# Interface substitutions in an antibody Fv against a Photorhabdus protein

A tryptophan on a helix was the most distinctive residue of the site, which also took in charged helical side chains and a partly hydrophobic C-terminal loop. The target was a protein, or one domain of it, encoded in genome segment 10/17 of Photorhabdus luminescens subsp. laumondii TTO1.

Target sequence: MVKIADYPQMKNYAWYLAEDIELTDRDALAFYERNWKYIEEDKLGLQERQLIERLIHEQGNGFLNV

Starting Fv: VH: EVQLVQSGAEVKKPGESLKISCKGSGYSFSLSWHGWVRQMPGKGLEWMGLIIPLTSNIEYSPSFQGQVTISADKSITTAYLQWSSLKASDTAMYYCARRPLLRRSPELSWGQGTLVTVSS VL: DIVMTQTPLSSPVTLGQPASISCRSSQSLLNSNGYSSLSWLQQRPGQPPRLLIYEVSNRASGVPDRFSGSGAGTDFTLKISRVEAEDVGVYYCMQYTSYRITFGGGTKVEIK

Predicted complex (target, then binder):
């Protein structure tokens, strides 16, 4: 489960969701895939980079489908 | 365009240290993995391991764990392969390879290779 | 680690004739997304490897259509419909189901 509130760029583009909402890993990957054009790669913090890399590896078979 | 430019050929003696490099350009260095492949003279390709600069995550092949060090410097978009003490059996061609993390298709790019010769 | 077994080790072929290279994996390469993580590489003499085929059957950019890939599960095949002189080299299958990538032993294609 992925807490949106822990990840600034995910939170920015899901502000309409409750602050304590959690996503499955599958849904979190899909969120980044749908919204990648809005993600500011150079501003990703380490925790969010680690999440994205883990989601790519575990759910995306080694890539983000964008 | 994607380019991987490796450091030049090396002639070394057993016991010496060595660090070879692979400078990437034309792509997001952080959102790629950068791998190293050994090819001993007349032999096939052997996967050594990779680094993902996004997180600094490193994965070694079991045969190479503890034998080499893989690293990267994001500020100069360069990946490294390093030995603390070379052996004659390290004589080989070493390739770097890169794949993006952002597309389904694995668009592998390859460096030109670095020939390492270790002899007494 | 996933062991990749290629046959034959050497494939001498008359110009204009077909060649067929087999690759078998020690376990299924099918990913959760329904794709199989199997590529074919070509290495011409004195050159770095290059990508020919990815995800079993998709030709990489600039690869002639005489190259085709097929297979599923643990059994995969690369075919060259009409071998040309420029096709001489060593061909490798490669699996990438995880960060622990492995290669087949290689198949040398040469003109007889």
């Amino acid at each position: 489960m992925v807490k949106i509130a822990d990840y600034p760029q995910m939170k920015n583009y899901a502000w309409y969701l409750a602050e304590d909402i959690e996503l499955t890993d599958r849904d979190a990957l899909a969120f980044y895939e749908r919204n990648w054009k809005y993600i500011e790669e150079d501003k990703l913090g380490l925790q969010e980079r680690q999440l994205i890399e883990r989601l790519i590896h575990e759910q995306g078979n080694g890539f983000l489908n964008v | 365009e994607v380019q991987l430019v490796q450091s030049g050929a090396e002639v070394k003696k057993p016991g010496e240290s060595l660090k070879i490099s692979c400078k990437g350009s034309g792509y997001s260095f952080s959102l790629s993995w950068h791998g190293w492949v050994r090819q001993m003279p007349g032999k096939g390709l052997e996967w050594m391991g990779l680094i993902i600069p996004l997180t600094s995550n490193i994965e070694y092949s079991p045969s190479f764990q503890g034998q080499v060090t893989i690293s990267a410097d994001k500020s100069i978009t360069t990946a490294y392969l390093q030995w603390s003490s070379l052996k004659a059996s390290d004589t080989a061609m070493y390739y770097c390879a890169r794949r993006p993390l952002l597309r389904r298709s694995p668009e592998l790019s390859w460096g030109q290779g670095t020939l390492v010769t270790v002899s007494s | 680690d996933i062991v990749m077994t290629q046959t034959p080790l050497s494939s001498p072929v008359t110009l204009g004739q077909p060649a067929s290279i087999s690759c078998r994996s020690s376990q299924s390469l099918l990913n959760s997304n329904g794709y199989s993580s199997l590529s074919w590489l070509q290495q011409r003499p004195g050159q770095p490897p290059r990508l020919l085929i990815y995800e079993v059957s998709n030709r990489a950019s600039g690869v002639p259509d005489r190259f085709s890939g097929s297979g599923a599960g643990t059994d995969f095949t690369l075919k060259i419909s009409r071998v040309e002189a420029e096709d001489v080299g060593v061909y490798y299958c490669m699996q990438y189901t995880s960060y622990r990538i492995t290669f087949g032993g290689g198949t040398k294609v040469e003109i007889k």

The structures and binding effects described here were computed rather than measured, so however reasonable they look, they remain predictions. Binder residues are labelled heavy or light and numbered sequentially along each chain. Each step made one or more substitutions in the incumbent, the best design up to that point, and was compared with it.

## CDR-L1 and the heavy-chain contacts

Step 1 combined light N31D and N33E and ranked worse. In CDR-L1, light N31 had rested against target N61, while light N33 had grazed target Q59, G60 and N61. Two new carboxylates may have been poorly suited to this uncharged stretch, but the variant could not be placed reliably on the target, so its contacts were unknown.

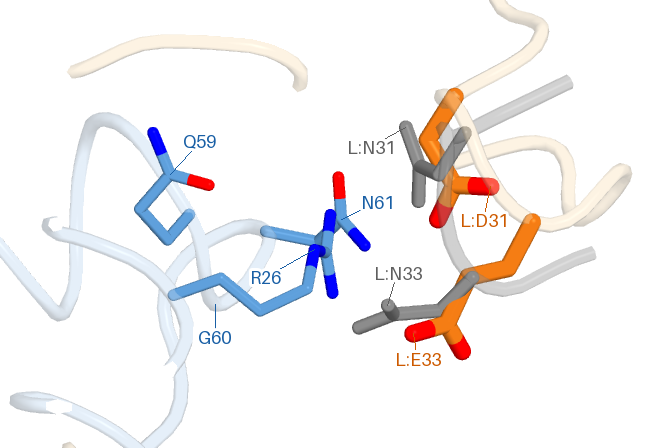
Light N31D and N33E near target R26, Q59, G60 and N61, with old side chains gray, new ones orange and target residues blue. In every panel, a dashed line is a polar contact in that particular model; a bond that most other predictions lack is treated as absent in the text.

Heavy L102I, in step 2, left the ranking about the same and was not kept. The CDR-H3 leucine had packed against target W36, L64 and V66, whereas isoleucine retained only V66. The contacts did not explain why this loss cost so little.

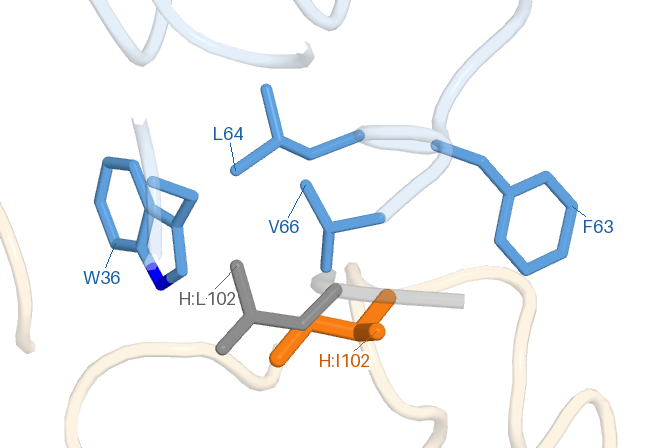
Heavy L102I beside target W36, F63, L64 and V66.

Step 3, heavy I52V with R99T, was computed to be unfavorable. Heavy I52 in CDR-H2 had lain against target E53, and heavy R99 in CDR-H3 had hydrogen-bonded to the backbone of target G62 while packing against F63. No dependable binding geometry emerged. Both replacements were shorter and may have failed to reach these partners.

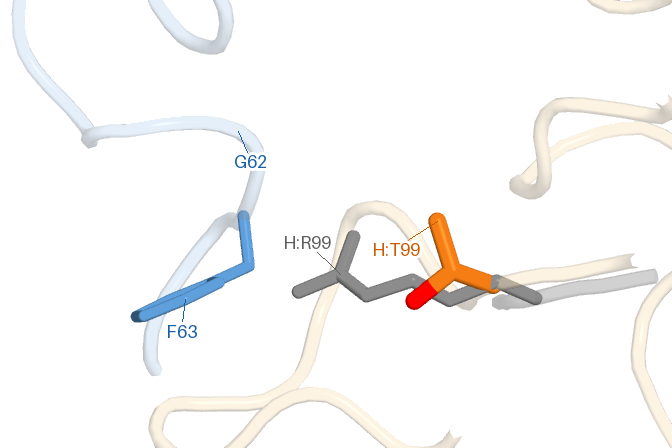
Heavy R99T beside target G62 and F63.

Heavy T55Q and R99S together ranked worse in step 4. The CDR-H2 threonine had fitted among target R49, Q50 and E53. A longer glutamine might have crowded that spot, and serine lacked the arginine's reach toward target G62, but the modelled complex was too uncertain to confirm either idea.

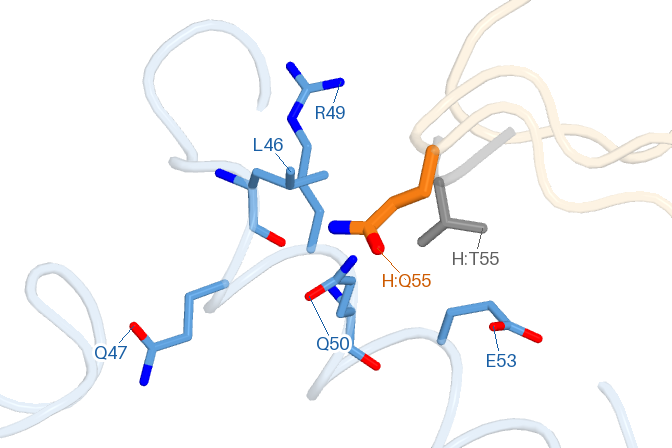
Heavy T55Q, laid onto the earlier pose, near target R49, Q50 and E53.

In step 5, light S32T made no appreciable difference to the ranking. The CDR-L1 serine had only brushed target Q59 and N61, and threonine formed a hydrogen bond to the latter. Such a bond can simply replace one to water, which may be why it brought no gain. Serine stayed in the incumbent.

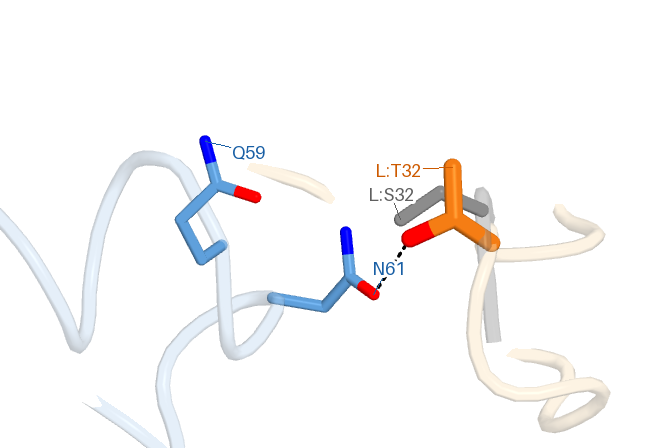
Light S32T beside target Q59 and N61.

Step 6 paired heavy R99S with L102F and was expected to hurt binding. It altered both the arginine at target G62 and F63 and the leucine at target W36, L64 and V66. The variant had no trustworthy pose, and the effects of the smaller polar residue and the larger aromatic one could not be separated.

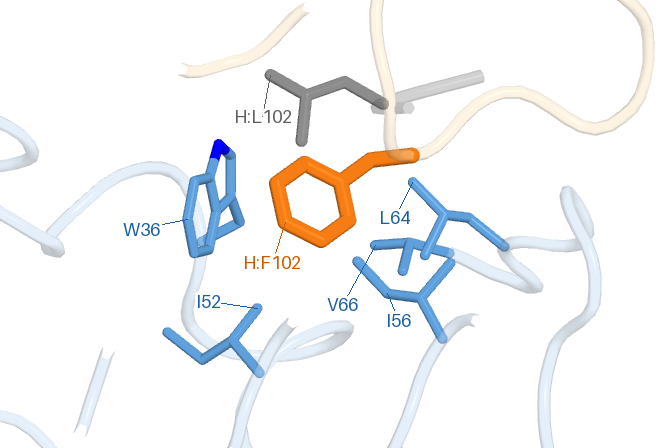
Heavy L102F among target W36, I52, I56, L64 and V66.

Heavy N57D, alone in step 7, ranked worse. This CDR-H2 asparagine had hydrogen-bonded to target E53. Aspartate would put a negative charge, with no side-chain donor, next to that glutamate. Repulsion was therefore a plausible cause, although the new contacts remained unresolved.

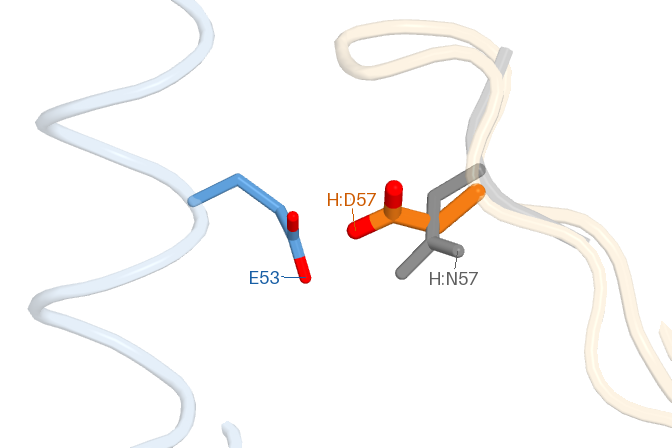
Heavy N57D, laid onto the earlier pose, beside target E53.

## Around the target's C-terminal loop

Step 8 introduced heavy R99T and light N31H, a pair computed to be unfavorable. The original residues had met adjacent parts of the loop, heavy R99 at target G62 and F63 and light N31 at target N61. The variant's placement was uncertain, and either the lost arginine or the bulkier histidine could have been responsible.

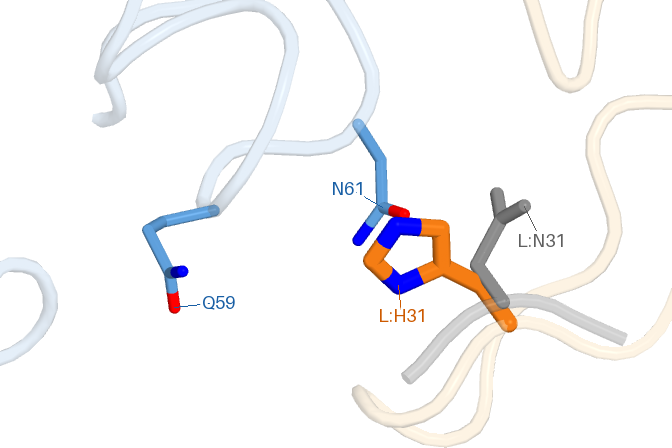
Light N31H, laid onto the earlier pose, near target Q59 and N61.

Heavy R99T with R104H ranked worse in step 9. Heavy R104 in CDR-H3 had made no consistent contact with the target, which made the loss of heavy R99 the simpler explanation. However, the pair also removed positive charge at both positions, and no reliable complex was available to distinguish these effects.

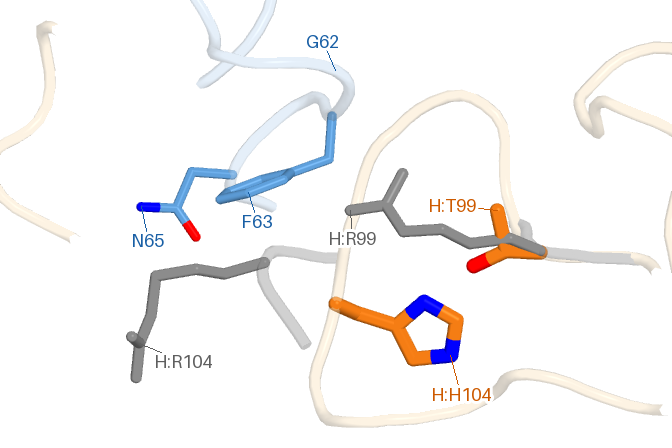
Heavy R99T and R104H, laid onto the earlier pose, near target G62, F63 and N65.

Step 10, light E55L, was expected to hurt. The CDR-L2 glutamate had made only glancing contact with target F63. Leucine might seem a natural neighbor for that ring, yet the variant found no convincing pose. The contacts offered no explanation, and the starting design remained the incumbent.

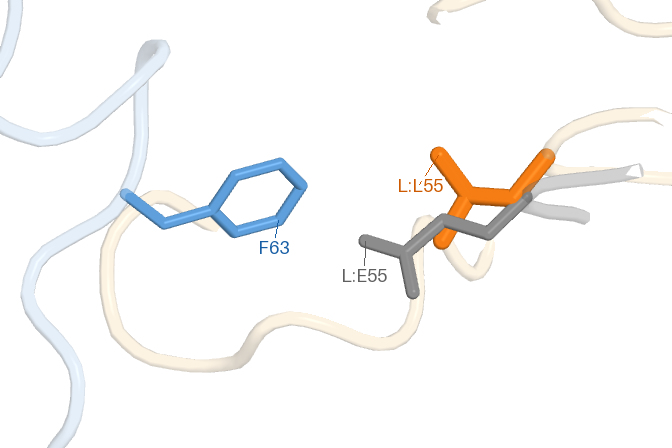
Light E55L near target F63.

Heavy P100G ranked better in step 11 and was carried forward. The proline had lacked a steady target contact and glycine only skimmed target F63, but elsewhere heavy L54 gained a backbone hydrogen bond to target R49. The benefit was probably indirect. Proline restricts the backbone, and glycine may have let CDR-H3 settle more comfortably between heavy R99 and L101, both of which engaged the target loop.

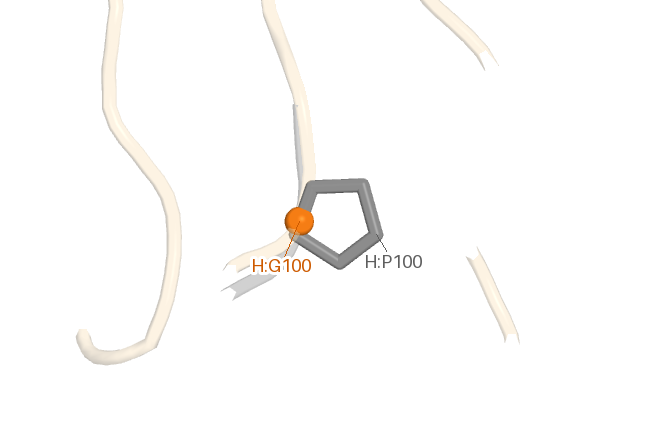
Heavy P100G, with no target residue close enough to be drawn.

## Heavy-chain loops across the helices and the hydrophobic patch

Step 12, heavy L54I with L101F, ranked far worse. Heavy L54 in CDR-H2 had packed against target R49 as well as bonding to it. Heavy L101 had lain on target I56 and shared a main-chain hydrogen bond with target L64. Altered branching at the first position or a bulky ring at the second may have spoiled the fit, but the new arrangement could not be established.

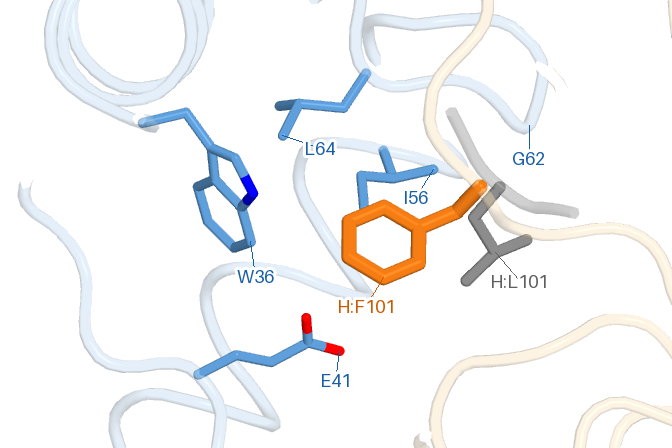
Heavy L101F near target W36, I56, G62 and L64.

Heavy L31H and R99T were computed to be strongly unfavorable in step 13. The CDR-H1 leucine had packed against target W36 and E41. The pair put a more polar ring there and also removed the arginine that reached target G62 and F63. With no credible pose, neither substitution could be singled out.

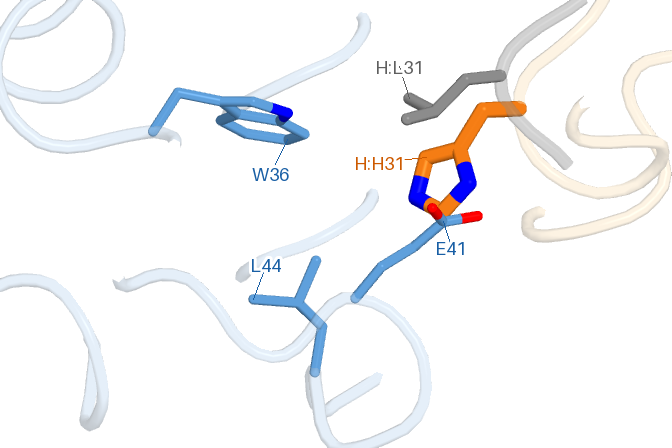
Heavy L31H, laid onto the earlier pose, near target W36, E41 and L44.

Step 14 combined heavy W33Y and L101I, ranked far better and supplied the new incumbent. In CDR-H1, the tryptophan had made no lasting target contact, whereas tyrosine lay against target G62 and hydrogen-bonded to its backbone. Heavy I101 kept the leucine's contact with target I56 and main-chain bond to L64, and added packing against target W36 and L64.

Elsewhere, heavy S30 gained a hydrogen bond to target E41, and heavy L54 gained contact with target I52 and E53. Heavy T55 lost contact with target R49, and the bonds from heavy N57 to target E53 and from light S32 to target N61 were lost. A new hydroxyl and fuller hydrophobic packing were both plausible contributors, but neither substitution was tested alone.

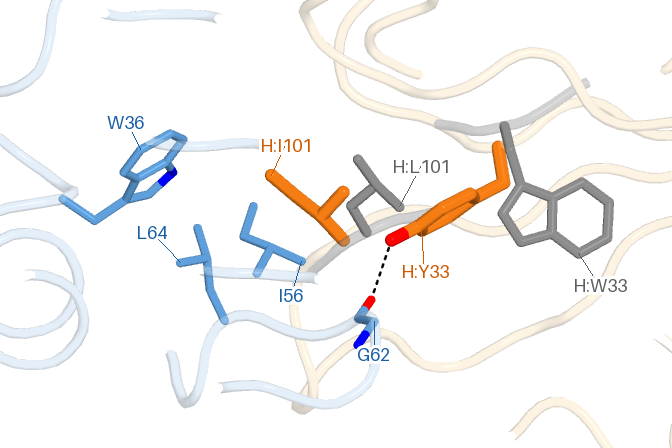
Heavy W33Y and L101I near target W36, I56, G62 and L64.

Heavy R99T with L102V, in step 15, was expected to hurt considerably. In the incumbent, heavy R99 still met target G62 and F63, and heavy L102 lay against target L64 and V66. Shortening both side chains may have left too little contact with the loop, though the variant could not be positioned with confidence.

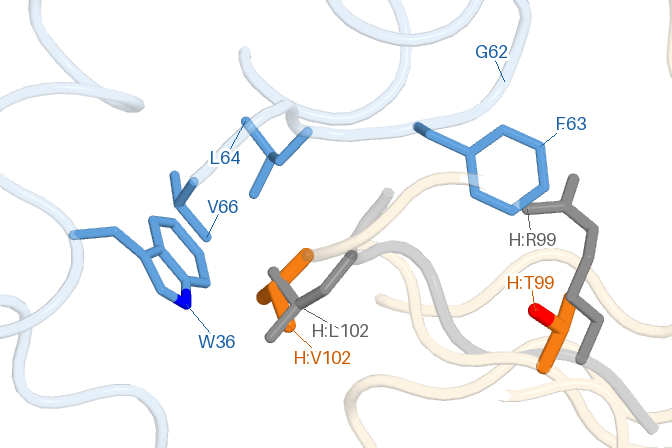
Heavy R99T and L102V near target W36, G62, F63, L64 and V66.

In step 16, heavy L31Y ranked far worse. Leucine had packed against target W36 and E41, but tyrosine lay against target R49 and the pose shifted. Hydrogen bonds were lost from heavy S30, Y33 and L54 to target E41, G62 and R49, respectively. New contacts from heavy Y33 to target E53 and from heavy L102 to target W36 did not compensate. The ring was probably too large for the space the leucine had filled.

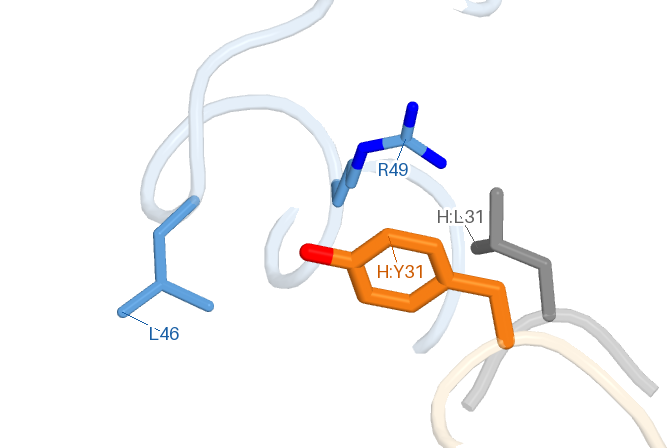
Heavy L31Y near target L46 and R49, with the old binder laid onto the new pose.

Step 17, heavy P53L with L102F, was computed to be favorable, and both substitutions were kept. The CDR-H2 proline had grazed target E53, and its replacement made no steady contact. Heavy F102 retained target L64 and V66 and also reached W36, which heavy I101 no longer touched. Heavy Y33 moved its hydrogen bond and packing from target G62 to E53, and light S32 regained its bond to target N61.

The phenyl ring may have spanned the hydrophobic patch better, although removing the proline could also have mattered. The result suggested that heavy R99S had been the liability in step 6, with the caveat that the background differed.

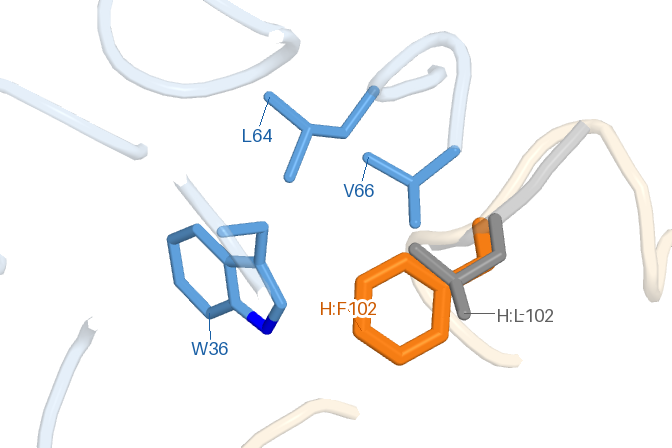
Heavy L102F beside target W36, L64 and V66.

Heavy L31I with G100P ranked worse in step 18 and was discarded. Isoleucine kept contact with target E41 but lost W36. The restored proline, like glycine, only skimmed target F63, while heavy P106 lost its packing against that ring. Reversing step 11 probably contributed, but so might the lost contact with the tryptophan.

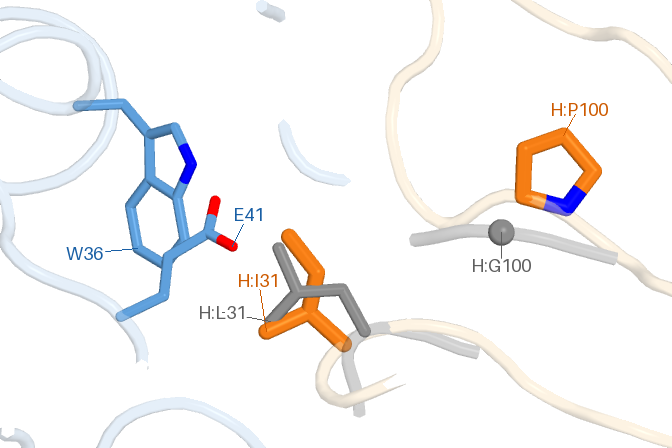
Heavy L31I and G100P, with target W36 and E41.

## The interface as a whole

The best design was the incumbent from step 17, carrying heavy W33Y, P53L, P100G, L101I and L102F with an unchanged light chain. It ranked far better than the start, and its interface was predicted with confidence.

Final Fv: VH: EVQLVQSGAEVKKPGESLKISCKGSGYSFSLSYHGWVRQMPGKGLEWMGLIILLTSNIEYSPSFQGQVTISADKSITTAYLQWSSLKASDTAMYYCARRGIFRRSPELSWGQGTLVTVSS VL: DIVMTQTPLSSPVTLGQPASISCRSSQSLLNSNGYSSLSWLQQRPGQPPRLLIYEVSNRASGVPDRFSGSGAGTDFTLKISRVEAEDVGVYYCMQYTSYRITFGGGTKVEIK

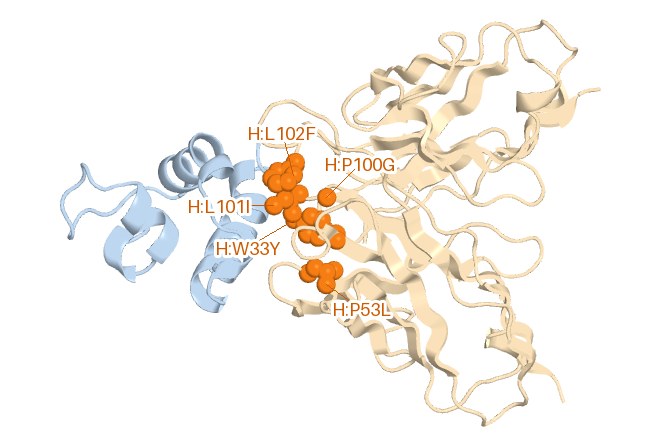
The final complex, with the target pale blue, the binder pale orange and side chains that differ from the start as orange spheres.

The predictions favored a CDR-H3 that paired its backbone with the target's C-terminal loop, through heavy I101 and R103 at target L64 and heavy R104 at target V66. The preferred side chains covered the hydrophobic patch of target W36, I56, L64 and V66, with isoleucine at heavy 101 and phenylalanine at heavy 102, though each arrived with a second substitution. Glycine was favored over proline at heavy 100. Arginine appeared important at heavy 99, where it reached target G62 and F63: every variant lacking it ranked worse, although none changed it alone.

Along the helices, the predictions favored leucine at heavy 31 against target W36 and E41, and retained leucine at heavy 54 against target R49, I52 and E53. Neutral hydroxyl donors met the glutamates, with heavy S28 and S30 at target E41, and heavy Y33 and light Y99 at target E53. Small polar residues at light 31 and 32 met target N61.

The clearest things to avoid were tyrosine at heavy 31, aspartate at heavy 57 beside target E53, and leucine at light 55. Paired substitutions argued less directly against acidic residues at light 31 and 33, phenylalanine at heavy 101 and a short side chain at heavy 99.